Editing a minibinder against ribosomal protein uS3c

Our target was uS3c from Euglena, a protein of the small subunit of the chloroplast ribosome. The site combined a helical surface, where hydrophobic and charged side chains mingled, with a neighbouring strand.

Here is the target sequence: MGQKVHPLGFRLGITKSHSSFWYVERRHYASFVKEDIVIRNFMNKELLETLISLIKIERIYEFSEQRNNTIVYIHVARPERVIGRDGQGLSRIRDILIDRMNYLLGKTPRIITCKVVGVTSPNLDARLLADSVRRELEKRTPFIRAMKTVMLQAMKAGAEGIKVQVSGRLNGIEIARTEWFREGRVPLHTLRADIDYFNDIAHTIYGVLGIKVWVYKV

And here is the starting binder, 87 residues long: GDEDMAEMLDEFEEIMELFMQGDEKGVDKFKEMLKKHLGEPDGPEITFEAHVLRNEVIELFPKLLKFIFNDDPEKYKKFYEKMMKDQ

The two are predicted to dock like this:
């Protein structure tokens, strides 16, 4: 009998015309966002040292099992550091996440799958490039050098353009200022342009520095 | 910690109800929630984790607003513009 005509079983429930279906749908939206917040907070804390590029979360509600199936894709530069030997690192992270979700959101039927995706071109990834600038600034590398090193790496990796901006007490100078450099094309006003962007912060003994990176890939 | 996260999630539930009702006060409460639990975006005490989470949560809301106000582009625009003000 299980009539699963479409791969999105969630849509099969949508064909019901009763108003209570819409109430269930609205309740699901709030629950999904709460789960996203918990998952993202946990992953960014737990994997701080391994440098996450992106966390992508997909959900499939299995109507026949009445169970939320969540897949968390963790995009990192070095997948092996997250997965560990025979996947033991990733399994441990998943188990801790499930415990935290149950504690904060209550025990519900849920399946959480964690998958690690290697970033193909780390030198084209805005978040990873911003992190490189952050680390250099926190080591007190002169800001111009830190910025230009990352820009060179991105252009060598094949970027069509890159823009890097830093702000704050640059090189510890008392007056805050904003400096930026651009190489190549960064069409910030073009709707179809796929521009990778990240806004980061660096903690120095003189205060917090802001870091913004835009990477244009064709 | 954990009690702070649980409180944030409870406040989020209220905010979602206001959004579903089309009440723009939901945007104000959302911004207050972010400030209370994740700190000032320009504050000297902001942690990297709070900074990242703030940015990720803010990026979720355009998608959520588009979903909630799919059939009302005027209301989507009003909420979106209010959400992004001073951001």
């Amino acid at each position: 009998m299980g009539q699963k005509v479409h791969p999105l079983g969630f849509r099969l429930g949508i064909t019901k015309s009763h108003s209570s279906f819409w109430y269930v749908e609205r309740r699901h939206y709030a629950s999904f966002v709460k789960e996203d917040i918990v998952i993202r907070n946990f992953m960014n804390k737990e994997l701080l040292e391994t440098l996450i590029s992106l966390i992508k979360i997909e959900r499939i509600y299995e109507f026949s099992e009445q169970r939320n199936n969540t897949i968390v894709y963790i995009h990192v530069a070095r997948p092996e550091r997250v997965i560990g030997r025979d996947g033991q690192g990733l399994s441990r992270i998943r188990d801790i996440l499930i415990d935290r979700m149950n504690y904060l959101l209550g025990k519900t039927p849920r399946i959480i799958t964690c998958k690690v995706v290697g970033v193909t071109s780390p030198n084209l990834d805005a978040r990873l490039l911003a992190d490189s600038v952050r680390r250099e600034l926190e080591k007190r590398t002169p800001f111009i050098r830190a910025m230009k090193t990352v820009m060179l790496q991105a252009m060598k990796a094949g970027a069509e353009g890159i823009k890097v901006q830093v702000s704050g007490r640059l090189n510890g100078i008392e007056i805050a200022r904003t400096e930026w450099f651009r190489e190549g094309r960064v069409p910030l006003h073009t709707l179809r342009a796929d521009i990778d962007y990240f806004n980061d912060i660096a903690h120095t003994i003189y205060g917090v520095l802001g870091i913004k990176v835009w990477v244009y890939k064709v | 910690g954990d009690e702070d996260m649980a409180e944030m999630l409870d406040e989020f539930e209220e905010i979602m109800e206001l959004f579903m009702q089309g009440d723009e006060k939901g945007v104000d409460k959302f911004k207050e929630m972010l400030k209370k639990h994740l700190g000032e975006p320009d504050g000297p005490e902001i942690t990297f984790e709070a900074h990242v989470l703030r940015n990720e949560v803010i990026e979720l809301f355009p998608k959520l607003l588009k979903f909630i106000f799919n059939d009302d582009p005027e209301k989507y625009k009003k909420f979106y513009e209010k959400m992004m003000k001073d951001q």

The binder's first helix lay along target residues Y29, A30 and K34, while its third helix ran past the target's N41 and N44 and met the strand around D200. All the structures and outcomes here were computed, and none was measured. Each mutant was made from, and compared with, the best design so far, which I'll call the baseline.

With M20E and E49P, the predicted association seemed to deteriorate sharply. Binder M20, in the first helix, had rested against target R26 and Y29, and binder E49, in the third, against target K45. The mutant had no reliable placement. Lost hydrophobic packing or a proline disrupting the helix could each have been responsible.

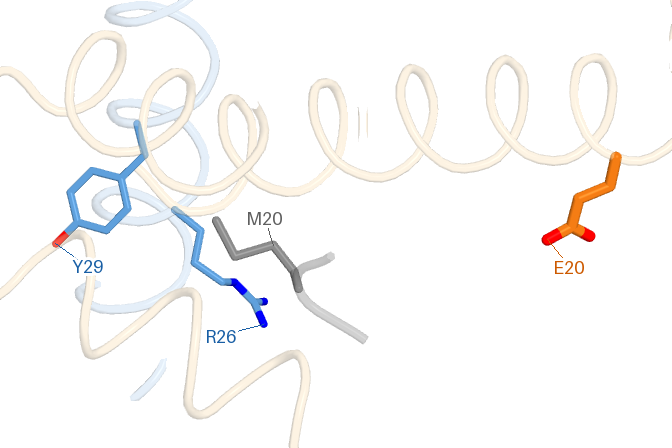
M20E is overlaid on the baseline pose near target R26 and Y29, with the old side chain gray, the new one orange and target residues blue. These views use one predicted model apiece and draw its polar contacts as dashes; the text goes by what most predictions agree on, which may be fewer bonds.

Following D2W and L53D, computed affinity decreased greatly. Binder D2, in the first helix, had formed a salt bridge with target R100 and touched Y103, while binder L53, in the third, had leaned on target N41. No dependable pose remained. One edit removed a charge pair and the other may have buried a charge, but their costs could not be separated.

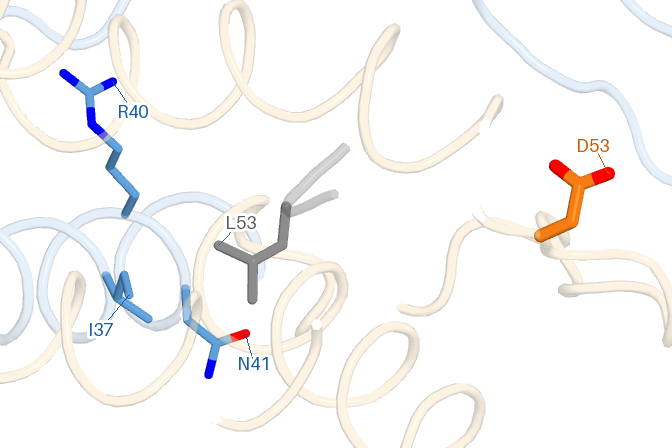
L53D is overlaid on the baseline pose beside target I37, R40 and N41.

With E49K in place, the binder plausibly bound worse, according to the prediction. The glutamate had packed against target K45, whereas the lysine only grazed it. Repulsion between like charges was a reasonable explanation.

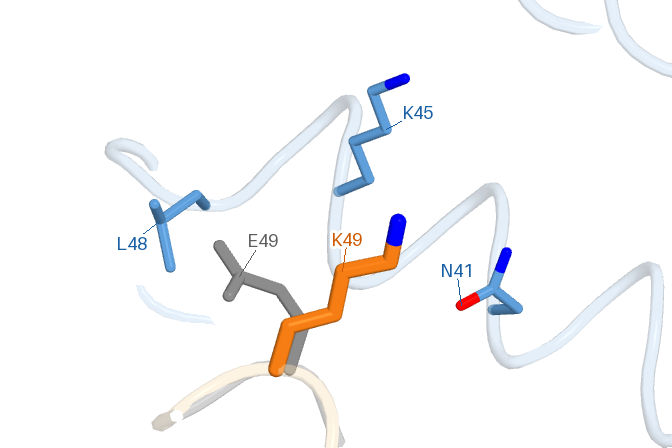
E49K is shown with target N41, K45 and L48.

The mutant carrying M16E and L53A was a much weaker predicted binder. Binder M16, in the first helix, had covered target Y29 and A30, and binder L53 had met target N41. Now the binder could not be placed with confidence, perhaps because a charge faced a nonpolar patch, because alanine left a gap, or both.

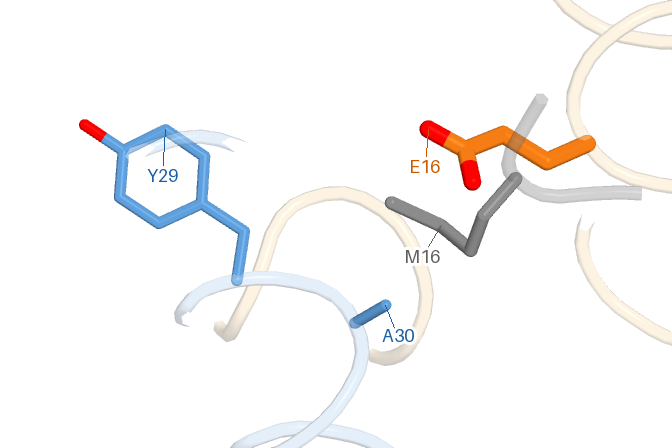
M16E is overlaid on the baseline pose beside target Y29 and A30.

What M16V and N70K did was boost predicted binding. Binder V16 kept the contacts with target Y29 and A30 and added V33, while position 70, in a binder loop, had no lasting contact before or after. The pose shifted, bringing binder I58, L60 and F61 against target H6, D36 and V33, respectively, and taking binder F12 off V33. The compact valine may have let the helices settle differently, although neither edit was tested alone. Both went into the baseline.

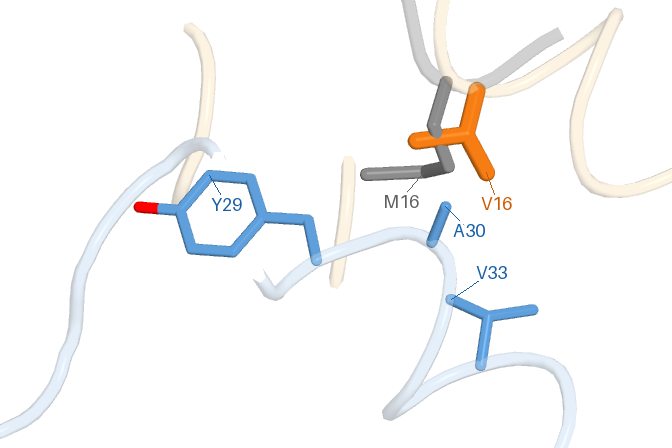
M16V is shown with target Y29, A30 and V33.

The consequence of M5L was weakened binding in the model. In the binder's first helix, methionine had nestled against target N41 and L104, but leucine merely skimmed that area. Elsewhere, binder V57 gained target I37, while binder V16, I58 and I68 lost contacts. A branched side chain probably could not match methionine's flexible reach.

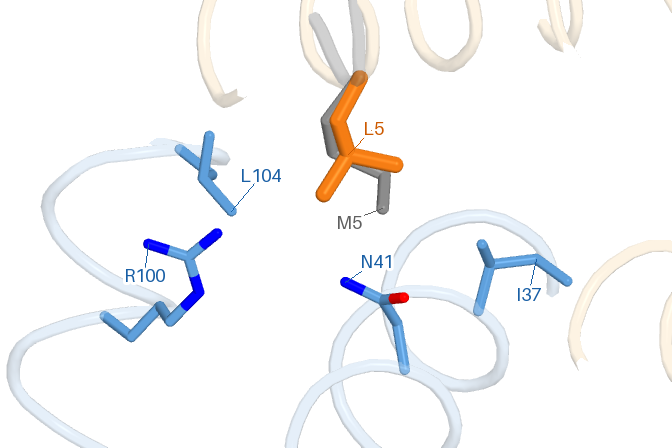
M5L is shown with target I37, N41, R100 and L104.

With I46E and H51W, the modelled association seemed to deteriorate severely. Both positions faced the target strand. Binder I46, in a loop, had made a backbone hydrogen bond to target H203. Binder H51, in the third helix, had hydrogen-bonded to the backbone of target N199 and packed along N199, D200 and I201. No trustworthy pose emerged. Tryptophan may have been too bulky, though the new glutamate could also have contributed.

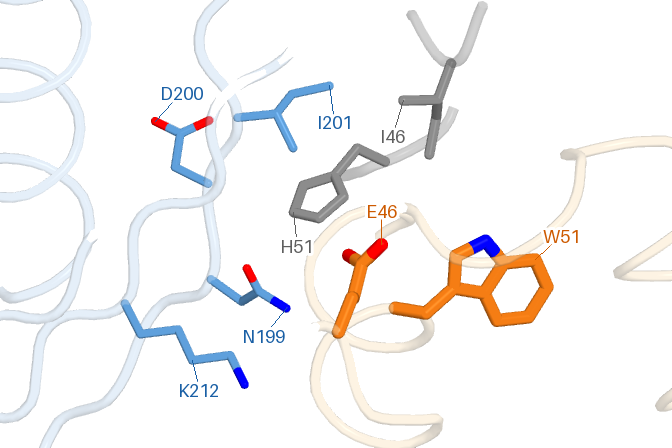
H51W and I46E are overlaid on the baseline pose near target N199, D200, I201 and K212.

Following H51S, expected affinity decreased. Serine lost the hydrogen bond and only brushed target N199 and I201. The binder also shifted, giving up contacts with target V5, H6 and L12. This suggested that histidine's size and hydrogen bonding together suited the strand.

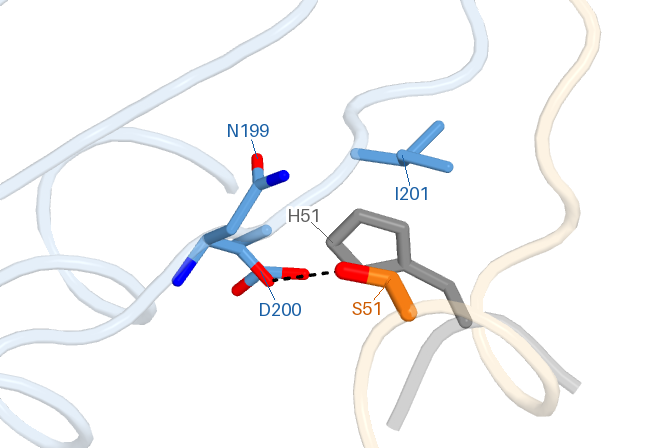
H51S is shown with target N199, D200 and I201.

With V52I and F67K in place, the binder was predicted to bind far worse. In its third helix, V52 had touched target N44 and F67 had lain against target Y29. The mutant found no convincing pose. Trading an aromatic ring for a charge was the more drastic change, but this pair alone could not settle the cause.

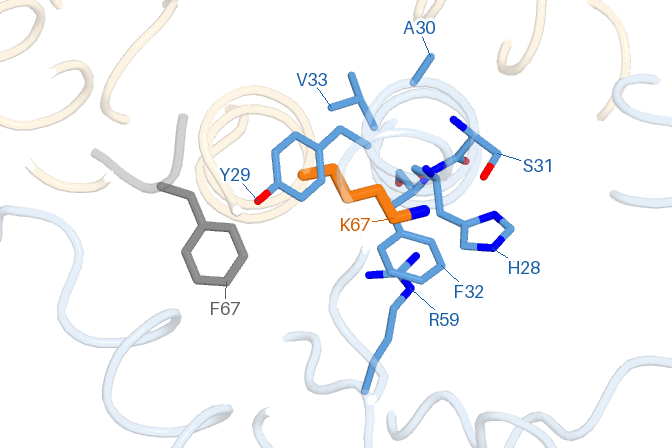
F67K is overlaid on the baseline pose near target residues H28 to V33 and R59.

The V52I mutant, set against the baseline, was a stronger predicted binder. Isoleucine kept target N44 and reached F198, so its extra carbon probably added useful hydrophobic packing, even though binder L9, I58 and K63 lost contacts. V52I joined the baseline, and the result pointed to F67K as the damaging edit in the previous pair.

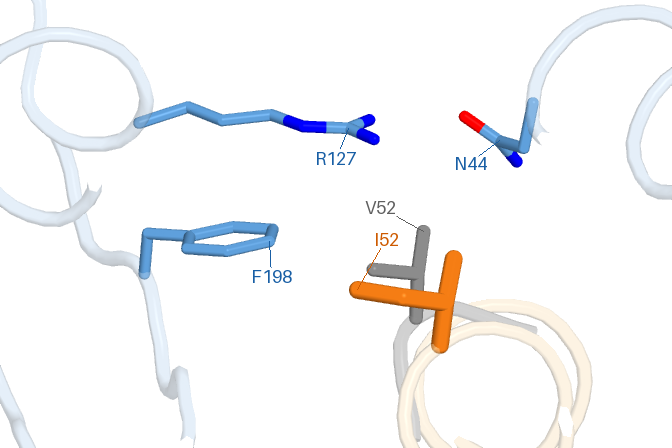
V52I is shown with target N44, R127 and F198.

What F12V did, basically, was leave predicted binding as it was. Binder F12, in the first helix, had contacted target K34 and I37, and valine kept both and added V33. Binder L9 gained target I37, while binder L60 lost V33 and I37. The ring seemed dispensable, but the baseline kept F12.

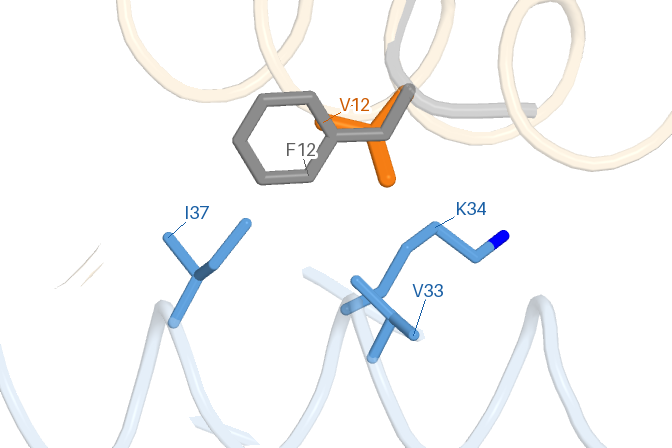
F12V is shown with target V33, K34 and I37.

The consequence of E56G was weakened predicted binding. From the third helix, binder E56 had packed against target R40, formed a salt bridge with it and hydrogen-bonded to target N44. Glycine gave all that up for a glancing touch on target I37, and may also have loosened the helix.

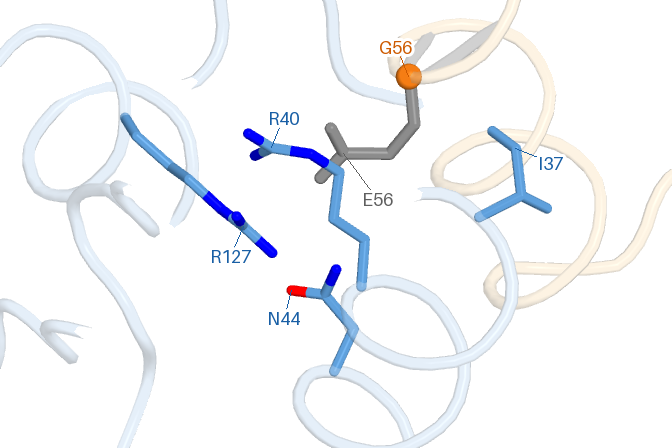
E56G is shown with target I37, R40, N44 and R127.

With M8I and E56W, the computed association seemed to deteriorate greatly. Binder position 8, in the first helix, lost its faint contact with target I37. Tryptophan still lay against target R40, but without the salt bridge or hydrogen bond. The pose moved, and binder L60 and F61 came off target I37 and V33, respectively. The large ring may have displaced the helix, though M8I could not be excluded.

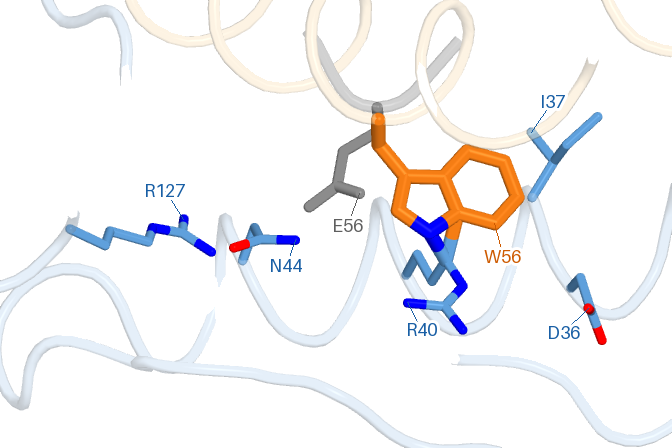
E56W is shown with target D36, I37, R40, N44 and R127.

Following I52Q and E56D, predicted affinity was roughly maintained. Binder Q52 only lightly touched target N44, R127 and the strand, and binder D56 stayed against target R40 without the earlier polar bonds. Binder E49 picked up target K45, while binder E13 left A30. These thinner contacts did not readily explain the result, but the R40 salt bridge was apparently not essential. The baseline stayed unchanged.

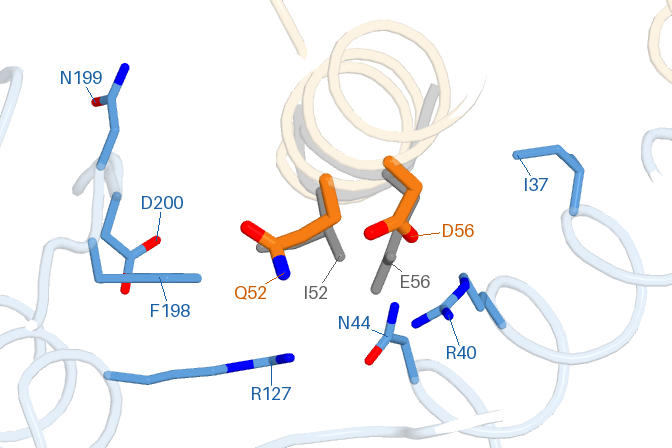
E56D and I52Q are shown with target I37, R40, N44, R127 and F198 to D200.

With E13R in place, the binder was expected to bind much worse. Binder E13, in the first helix, had touched target A30 and formed a salt bridge with K34. Arginine left no credible pose, probably because it set a long, positive side chain against that lysine.

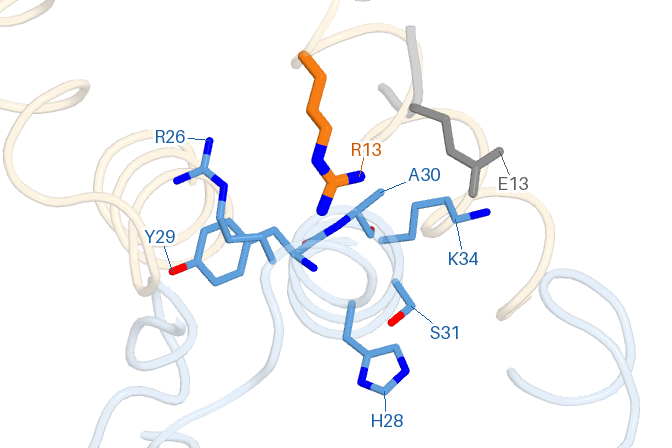
E13R is overlaid on the baseline pose near target R26, Y29, A30 and K34.

The mutant with F48H and K63E was a stronger binder in the prediction. Both edits lay in the third helix. Binder F48 had rested on target L48, whereas histidine met target R134, hydrogen-bonded to D200 and made a backbone hydrogen bond to H203. Binder K63 had touched target F10, but glutamate made no stable contact. Here too, binder E49 gained target K45 and binder E13 lost A30. The new bonds to the strand offered a likely explanation, although neither edit was isolated. Both were kept.

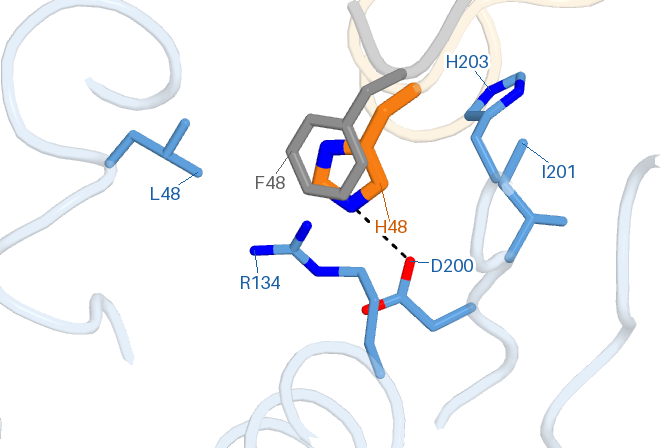
F48H is shown with target L48, R134, D200, I201 and H203.

That mutant was the best design overall, carrying M16V, F48H, V52I, K63E and N70K. It was predicted to bind far better than the start, with a confidently modelled interface.

Here is its sequence: GDEDMAEMLDEFEEIVELFMQGDEKGVDKFKEMLKKHLGEPDGPEITHEAHILRNEVIELFPELLKFIFKDDPEKYKKFYEKMMKDQ

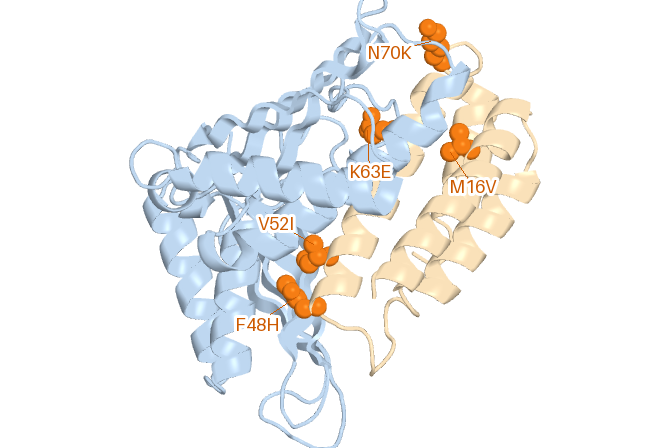
The final complex is shown with the target pale blue, the binder pale orange and side chains that differ from the start as orange spheres.

So what did this target want from a binder? Along the binder's first helix, the predictions favored a flexible methionine at 5, an acid at 13 facing target K34, and nonpolar side chains at 16 and 20 around target Y29, although those last two were only edited alongside other positions. Position 12 accepted either phenylalanine or valine.

Along the third helix, they favored histidine at 51 against the target strand, and probably at 48 too. They also favored isoleucine over valine at 52, acids at 49 and 56 facing target K45 and R40, phenylalanine at 67 against target Y29 and, on the evidence of paired edits, leucine at 53. What they disfavored was positive charge opposite the target's lysines and very small side chains at 51 or 56. Less certainly, they also argued against tryptophan at those two positions, proline within the helix, and charges in place of the interface's hydrophobic side chains.